Q: The target is a C40 family peptidase from a Candidatus Fermentithermobacillaceae bacterium.

Target sequence: MKYEDFVGIPFRFGGRDKSGIDCLGLVCAYQRHRGFYIPDRDGLPMERDRQPDYMERAIKTLSKYCVQVEEVEPGDIILMRLPGGYTHIGVMVDESNMLHVLKNRPSGVEPVLKYGRRVVAVFRPITPLRHRNRLA

Starting nanobody: QVKLQESGGGLVQPGESLTLSCAVSVRPEKVFLGGWYRQAPGKQREMVASISADGDKMYLDSVKGRFTVSRDNTKNTVKLQMNSLKPEDTAIYYCNALADEDRRFEQYWGQGTQVTVSS

Backbone model:
Amino acid sequence: MKYEDFVGIPFRFGGRDKSGIDCLGLVCAYQRHRGFYIPDRDGLPMERDRQPDYMERAIKTLSKYCVQVEEVEPGDIILMRLPGGYTHIGVMVDESNMLHVLKNRPSGVEPVLKYGRRVVAVFRPITPLRHRNRLA
Amino acid sequence: QVKLQESGGGLVQPGESLTLSCAVSVRPEKVFLGGWYRQAPGKQREMVASISADGDKMYLDSVKGRFTVSRDNTKNTVKLQMNSLKPEDTAIYYCNALADEDRRFEQYWGQGTQVTVSS
Repeated sequence: MKYEDFVGIPFRFGGRDKSGIDCLGLVCAYQRHRGFYIPDRDGLPMERDRQPDYMERAIKTLSKYCVQVEEVEPGDIILMRLPGGYTHIGVMVDESNMLHVLKNRPSGVEPVLKYGRRVVAVFRPITPLRHRNRLA
Repeated sequence: QVKLQESGGGLVQPGESLTLSCAVSVRPEKVFLGGWYRQAPGKQREMVASISADGDKMYLDSVKGRFTVSRDNTKNTVKLQMNSLKPEDTAIYYCNALADEDRRFEQYWGQGTQVTVSS
């Protein structure tokens, strides 16, 4: 399966499939395609109006299943802070481009340099999946 | 501004130990991920160890079992205990913190401290 199979998926807050997906759902699905596990929930409530919590929650999750790295490689997760205080993540599909999904448009690929100063950290997955094709 | 200051580097013999310490200028709850990186001459800087605010630890495979990262929130420091040092551990060691200062979530770096293990 190639990264192109993850392009064009509509955005849906809390979404986890091809009918609608959010940024975490997309990254987690792509990592499963690559053979790596990232949990797509942390057991805490997901409410749109609780924006200040999500950066810390993202860092806690990513630091358990990834190593923080300084230089990007394909497959790396890009943690970002977007205007309005939004926590956002994408995944590198090559040396320059990331796959991600934003509110109000389908998933797609953009140069990560477009988001340069908004990048908070880069995380490299290190936790292999134990079960392929497992259904939730 | 977040400031990081390393100490504890030096010259040692193989098999000896060193403790690196990093003083961090923001409150401990604002440091989401603390850690240590190293850069040997002619090589890229690499992560050696990290510790999250919840105490979760991560290590480079080549140092696992020999190095221990810890946080002392009372003294607002991040420490690296380096045991069984080898010549290949020779590098400049940098403290790093992924922290929130005024709702700016950024990485901060120290100036580095030299560790030399004689061959």

All structures and outcomes here are computed predictions, untested by experiment.

What happens with the binder mutations F32Y and A53S?

A: F32 in CDR1 rests against target helix residues E56 and I59, while A53 in CDR2 has no steady partner. Predicted affinity increases, and this variant becomes the parent sequence. Y32 keeps both contacts, S53 grazes target E56, and binder F105 gains a backbone hydrogen bond to target R81. The added hydroxyls may suit this partly polar helix, though neither mutation can be credited alone.

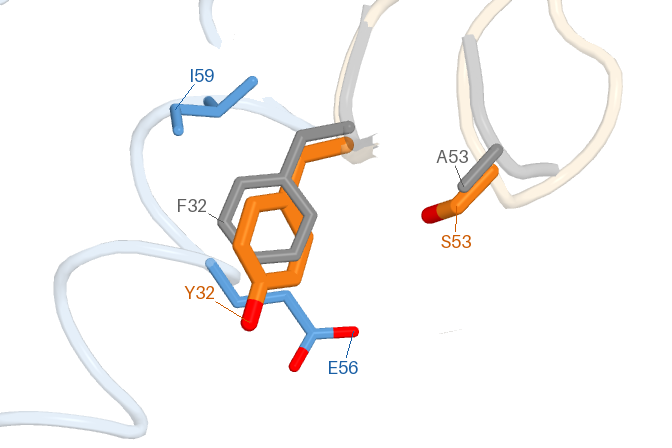
F32Y and A53S near target E56 and I59, with old side chains gray, new ones orange and target residues blue. These views use one predicted model apiece and draw its polar contacts as dashes; the text follows the consensus of the predictions, so the two can differ.

Q: What about Y32S with D54F?

A: Y32 lies against target E56 and I59, and D54 in CDR2 forms a salt bridge with target K60. The variant is far inferior by the score and is dropped. No reliable pose emerges, so losing the ring or the charge pair is only a possible cause.

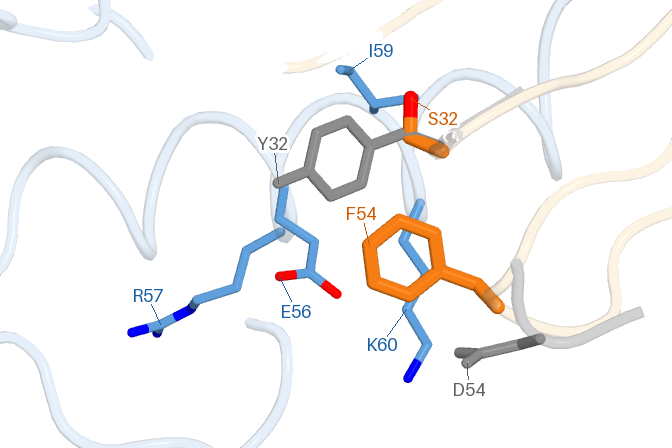
Y32S and D54F overlaid on the parent pose, beside target E56, R57, I59 and K60.

Q: And F105Y, in CDR3?

A: F105 touches target M55 and V120, besides its backbone bond to R81. Predicted affinity is essentially unchanged, so the parent sequence stays. Y105 lies against all three residues without that bond, suggesting that either aromatic ring fits.

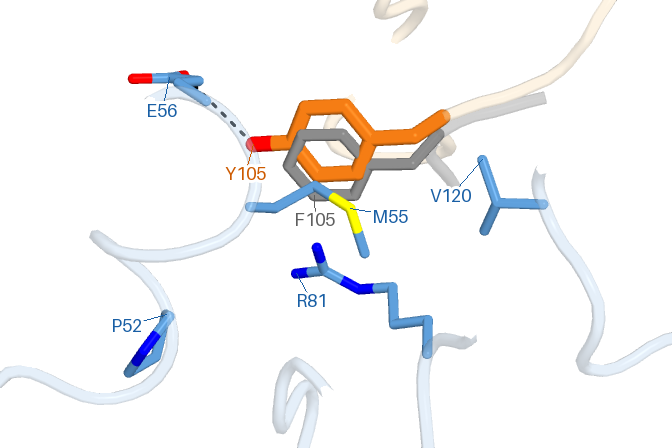
F105Y among target P52, M55, E56, R81 and V120.

Q: How do N96L and R104Y fare together?

A: Both sit in CDR3, where N96 brushes target Q68 and R104 makes a backbone hydrogen bond to target R81. Predicted affinity decreases sharply, and neither is kept. The binder cannot be placed with confidence, leaving no contacts to explain the loss.

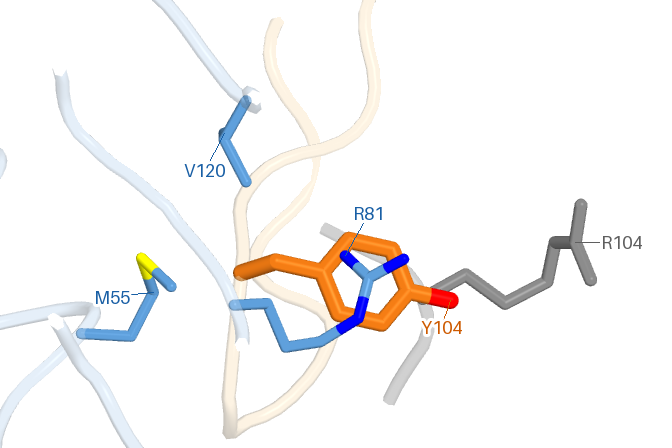
R104Y overlaid on the parent pose, near target M55, R81 and V120.

Q: What does E106D do?

A: E106 in CDR3 has no consistent target contact. The variant is about level by the score and is not adopted. D106 only skims target R81 and V120, and binder D56 gains a salt bridge to target K64 without evident benefit. Shortening a largely unengaged acid probably matters little.

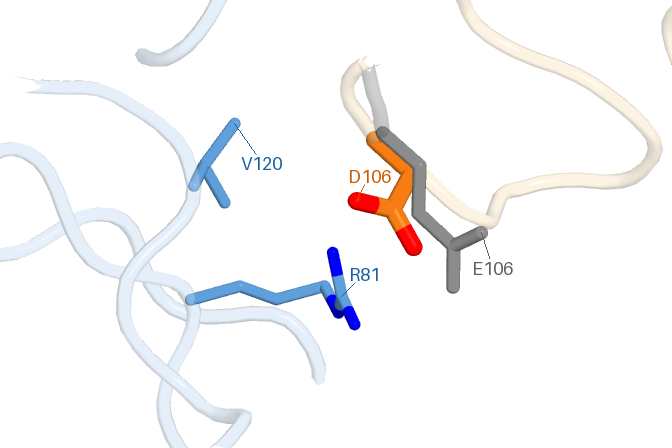
E106D beside target R81 and V120.

Q: What about R103E with F105M?

A: R103 in CDR3 lightly touches target P52 and R81, and F105 meets target M55, V120 and R81. This pair is inferior by the score, so the parent sequence stands. E103 still grazes R81, while M105 contacts target M55, I59 and V120 but lacks the backbone bond. Either the charge reversal or the missing ring could be responsible.

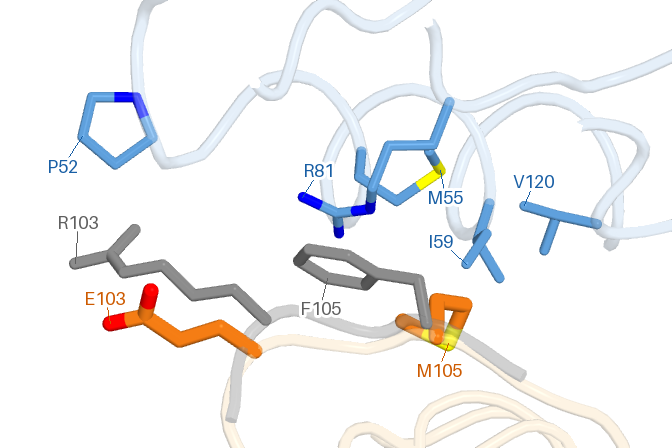
R103E and F105M with target P52, M55, I59, R81 and V120.

Q: And R103T alone?

A: This replaces the same arginine at the edge of target P52 and R81. Predicted affinity decreases, and R103 stays. T103 no longer reaches P52, and binder F105 loses its backbone bond to R81. Arginine may help position the loop, although its faint contacts explain little.

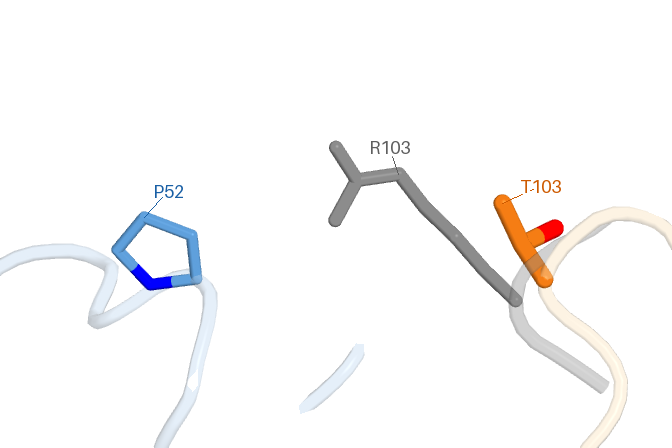
R103T near target P52.

Q: How does N96Y fare?

A: N96 has only its light contact with target Q68. By the score, the variant is far inferior and is discarded. It has no dependable pose. Since the leucine variant behaves similarly, this position may need a small polar side chain.

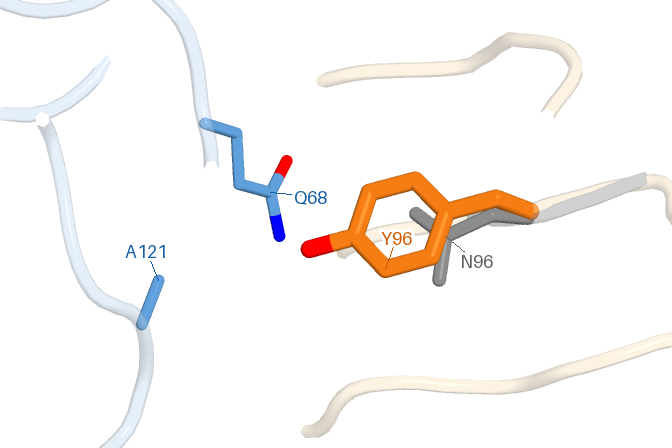
N96Y overlaid on the parent pose, beside target Q68 and A121.

Q: What happens with L98M and R103S?

A: L98 in CDR3 sits against target I59, and R103 grazes target P52 and R81. There is a large decrease in predicted affinity, so neither carries forward. No trustworthy pose is found. Losing the arginine may contribute, as with R103T, but the methionine's effect cannot be separated.

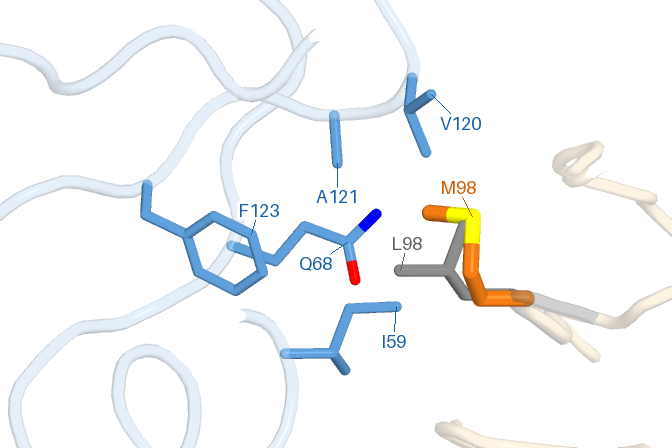
L98M overlaid on the parent pose, among target I59, Q68, V120, A121 and F123.

Q: What about Q107N?

A: Q107 in CDR3 hydrogen-bonds to target Q68 and the backbone of target V120. The variant is superior by the score and becomes the parent sequence. N107 keeps only the Q68 bond, while binder framework residue Y37 gains one to the Q68 backbone. The shorter amide may let the binder settle differently, but contacts are both gained and lost, so the cause is uncertain.

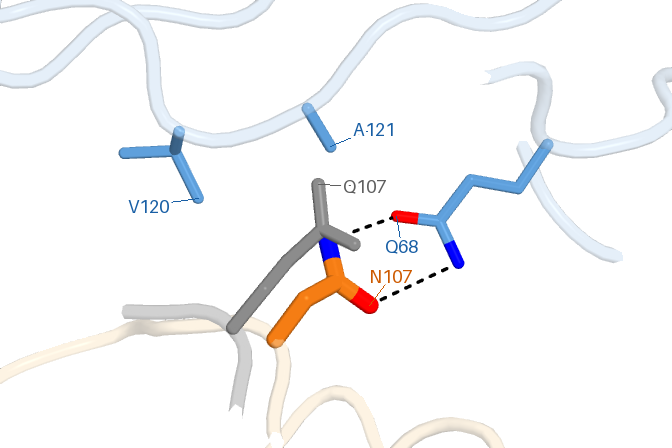
Q107N beside target Q68, V120 and A121.

Q: What comes of combining S52N, D54V, L98F and D100Y?

A: In CDR2, S52 brushes target S63 and D54 pairs with target K60. In CDR3, L98 touches target I59 and D100 has no steady partner. Predicted affinity increases, and all four enter the parent sequence.

The pose shifts. N52 hydrogen-bonds to the backbone of target S63 and C66, V54 meets target K64, and Y100 lies against target E56. F98 contacts target I59, L79, A121 and F123, and binder K30 gains a salt bridge to E56. Fuller coverage of that hydrophobic patch and the new backbone bonds plausibly help, though no mutation is isolated.

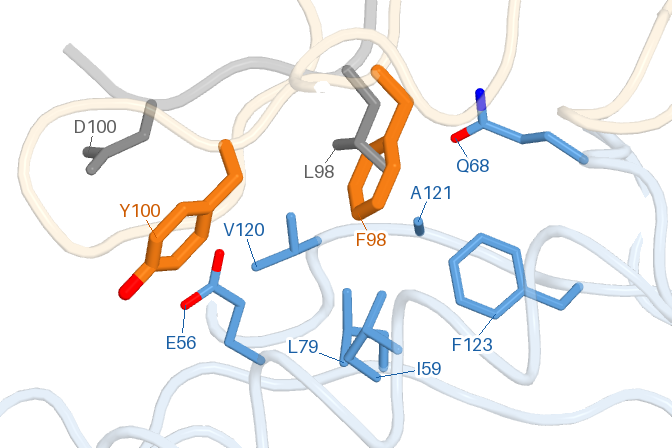
L98F and D100Y with target E56, I59, L79, A121 and F123.

Q: And D56V with R104E?

A: D56 in CDR2 now rests against target I126, and R104 against target R81. The variant is far inferior by the score and is set aside. Without a credible pose, the loss could reflect either charge change or both.

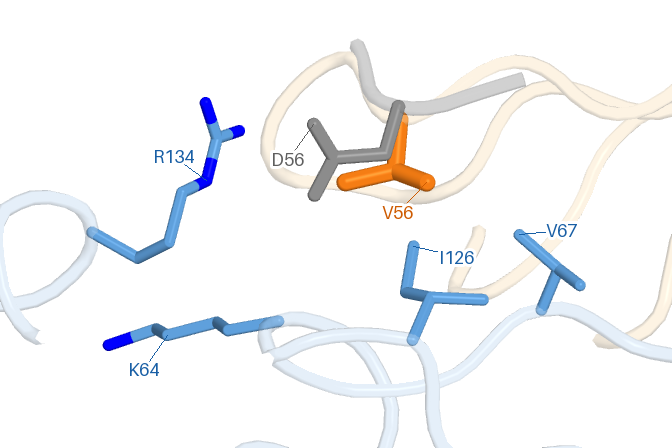
D56V overlaid on the parent pose, near target K64, V67, I126 and R134.

Q: What does M58L do?

A: M58 in CDR2 contacts target V67 and R124. Predicted affinity holds about steady, and the parent sequence keeps methionine. L58 retains only V67, suggesting that this hydrophobic contact is enough here.

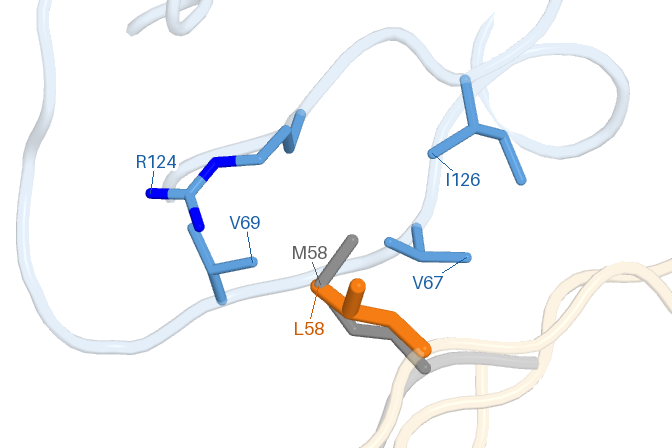
M58L among target V67, V69, R124 and I126.

Q: How about L33N with D56V?

A: L33 in CDR1 nestles among target S63, V67, Q68 and F123, while D56 touches target I126. Predicted affinity decreases greatly, and the pair is rejected. V56 still meets I126, but N33 keeps only Q68, adding a bond to its backbone. Binder S50, S53 and N96 lose hydrogen bonds as others form. A polar residue may suit this largely hydrophobic spot poorly, but D56V could also explain the loss.

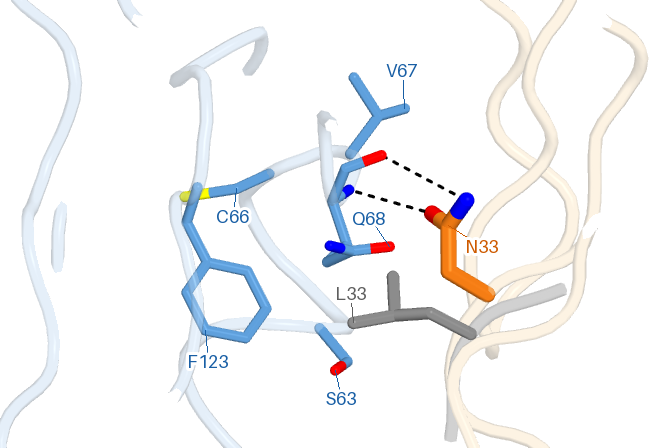
L33N beside target S63, C66, V67, Q68 and F123.

Q: And D56V by itself?

A: Only the aspartate against target I126 changes. This variant is far inferior by the score, so D56 remains. V56 has no stable contact, binder N52 and S53 lose some packing, and binder N96 loses its bond to target Q68. The acid may steady CDR2 near target K64 and R134, though the parent sequence shows no salt bridge there. D56V could therefore account for both paired losses, leaving R104E and L33N unresolved.

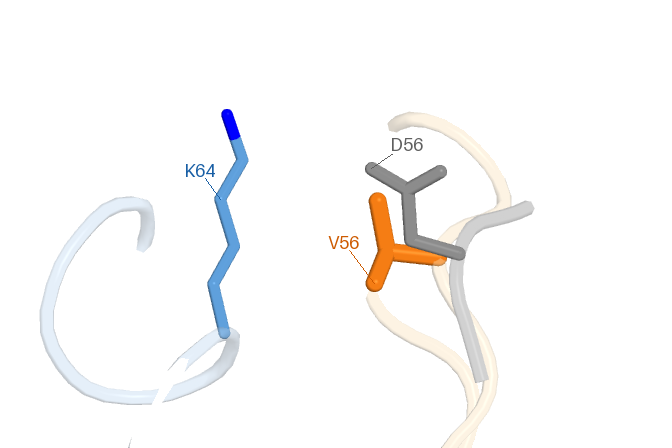
D56V near target K64, with the parent binder overlaid on the variant's pose.

Q: Which design is best overall?

A: It carries F32Y, S52N, A53S, D54V, L98F, D100Y and Q107N. It is far superior to the start by the score, with a confidently predicted interface.

Final sequence: QVKLQESGGGLVQPGESLTLSCAVSVRPEKVYLGGWYRQAPGKQREMVASINSVGDKMYLDSVKGRFTVSRDNTKNTVKLQMNSLKPEDTAIYYCNAFAYEDRRFENYWGQGTQVTVSS

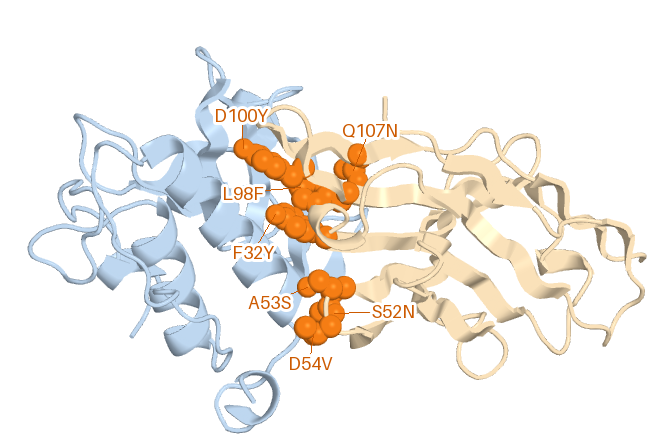
The final complex, with the target pale blue, the binder pale orange and side chains that differ from the start as orange spheres.

Q: What does this target want from a binder?

A: The predictions favor a hydrophobic center ringed by polar contacts. Binder L33 and F98 cover the patch around target F123, while aromatic residues at binder positions 32, 100 and 105 line the helix bearing target E56. Short amides suit binder positions 96 and 107, beside target Q68, and binder S50, N52 and S53 bond to the target backbone. At the rim, binder K30, R45 and E106 pair with target E56, E70 and R81, respectively. Several of these preferences rest on grouped mutations or modelled contacts alone.

F105Y, E106D and M58L appear tolerated where tried. The predictions favor keeping binder D56 and R103, avoiding bulk at position 96 and, less certainly, avoiding small polar replacements at positions 32 and 33.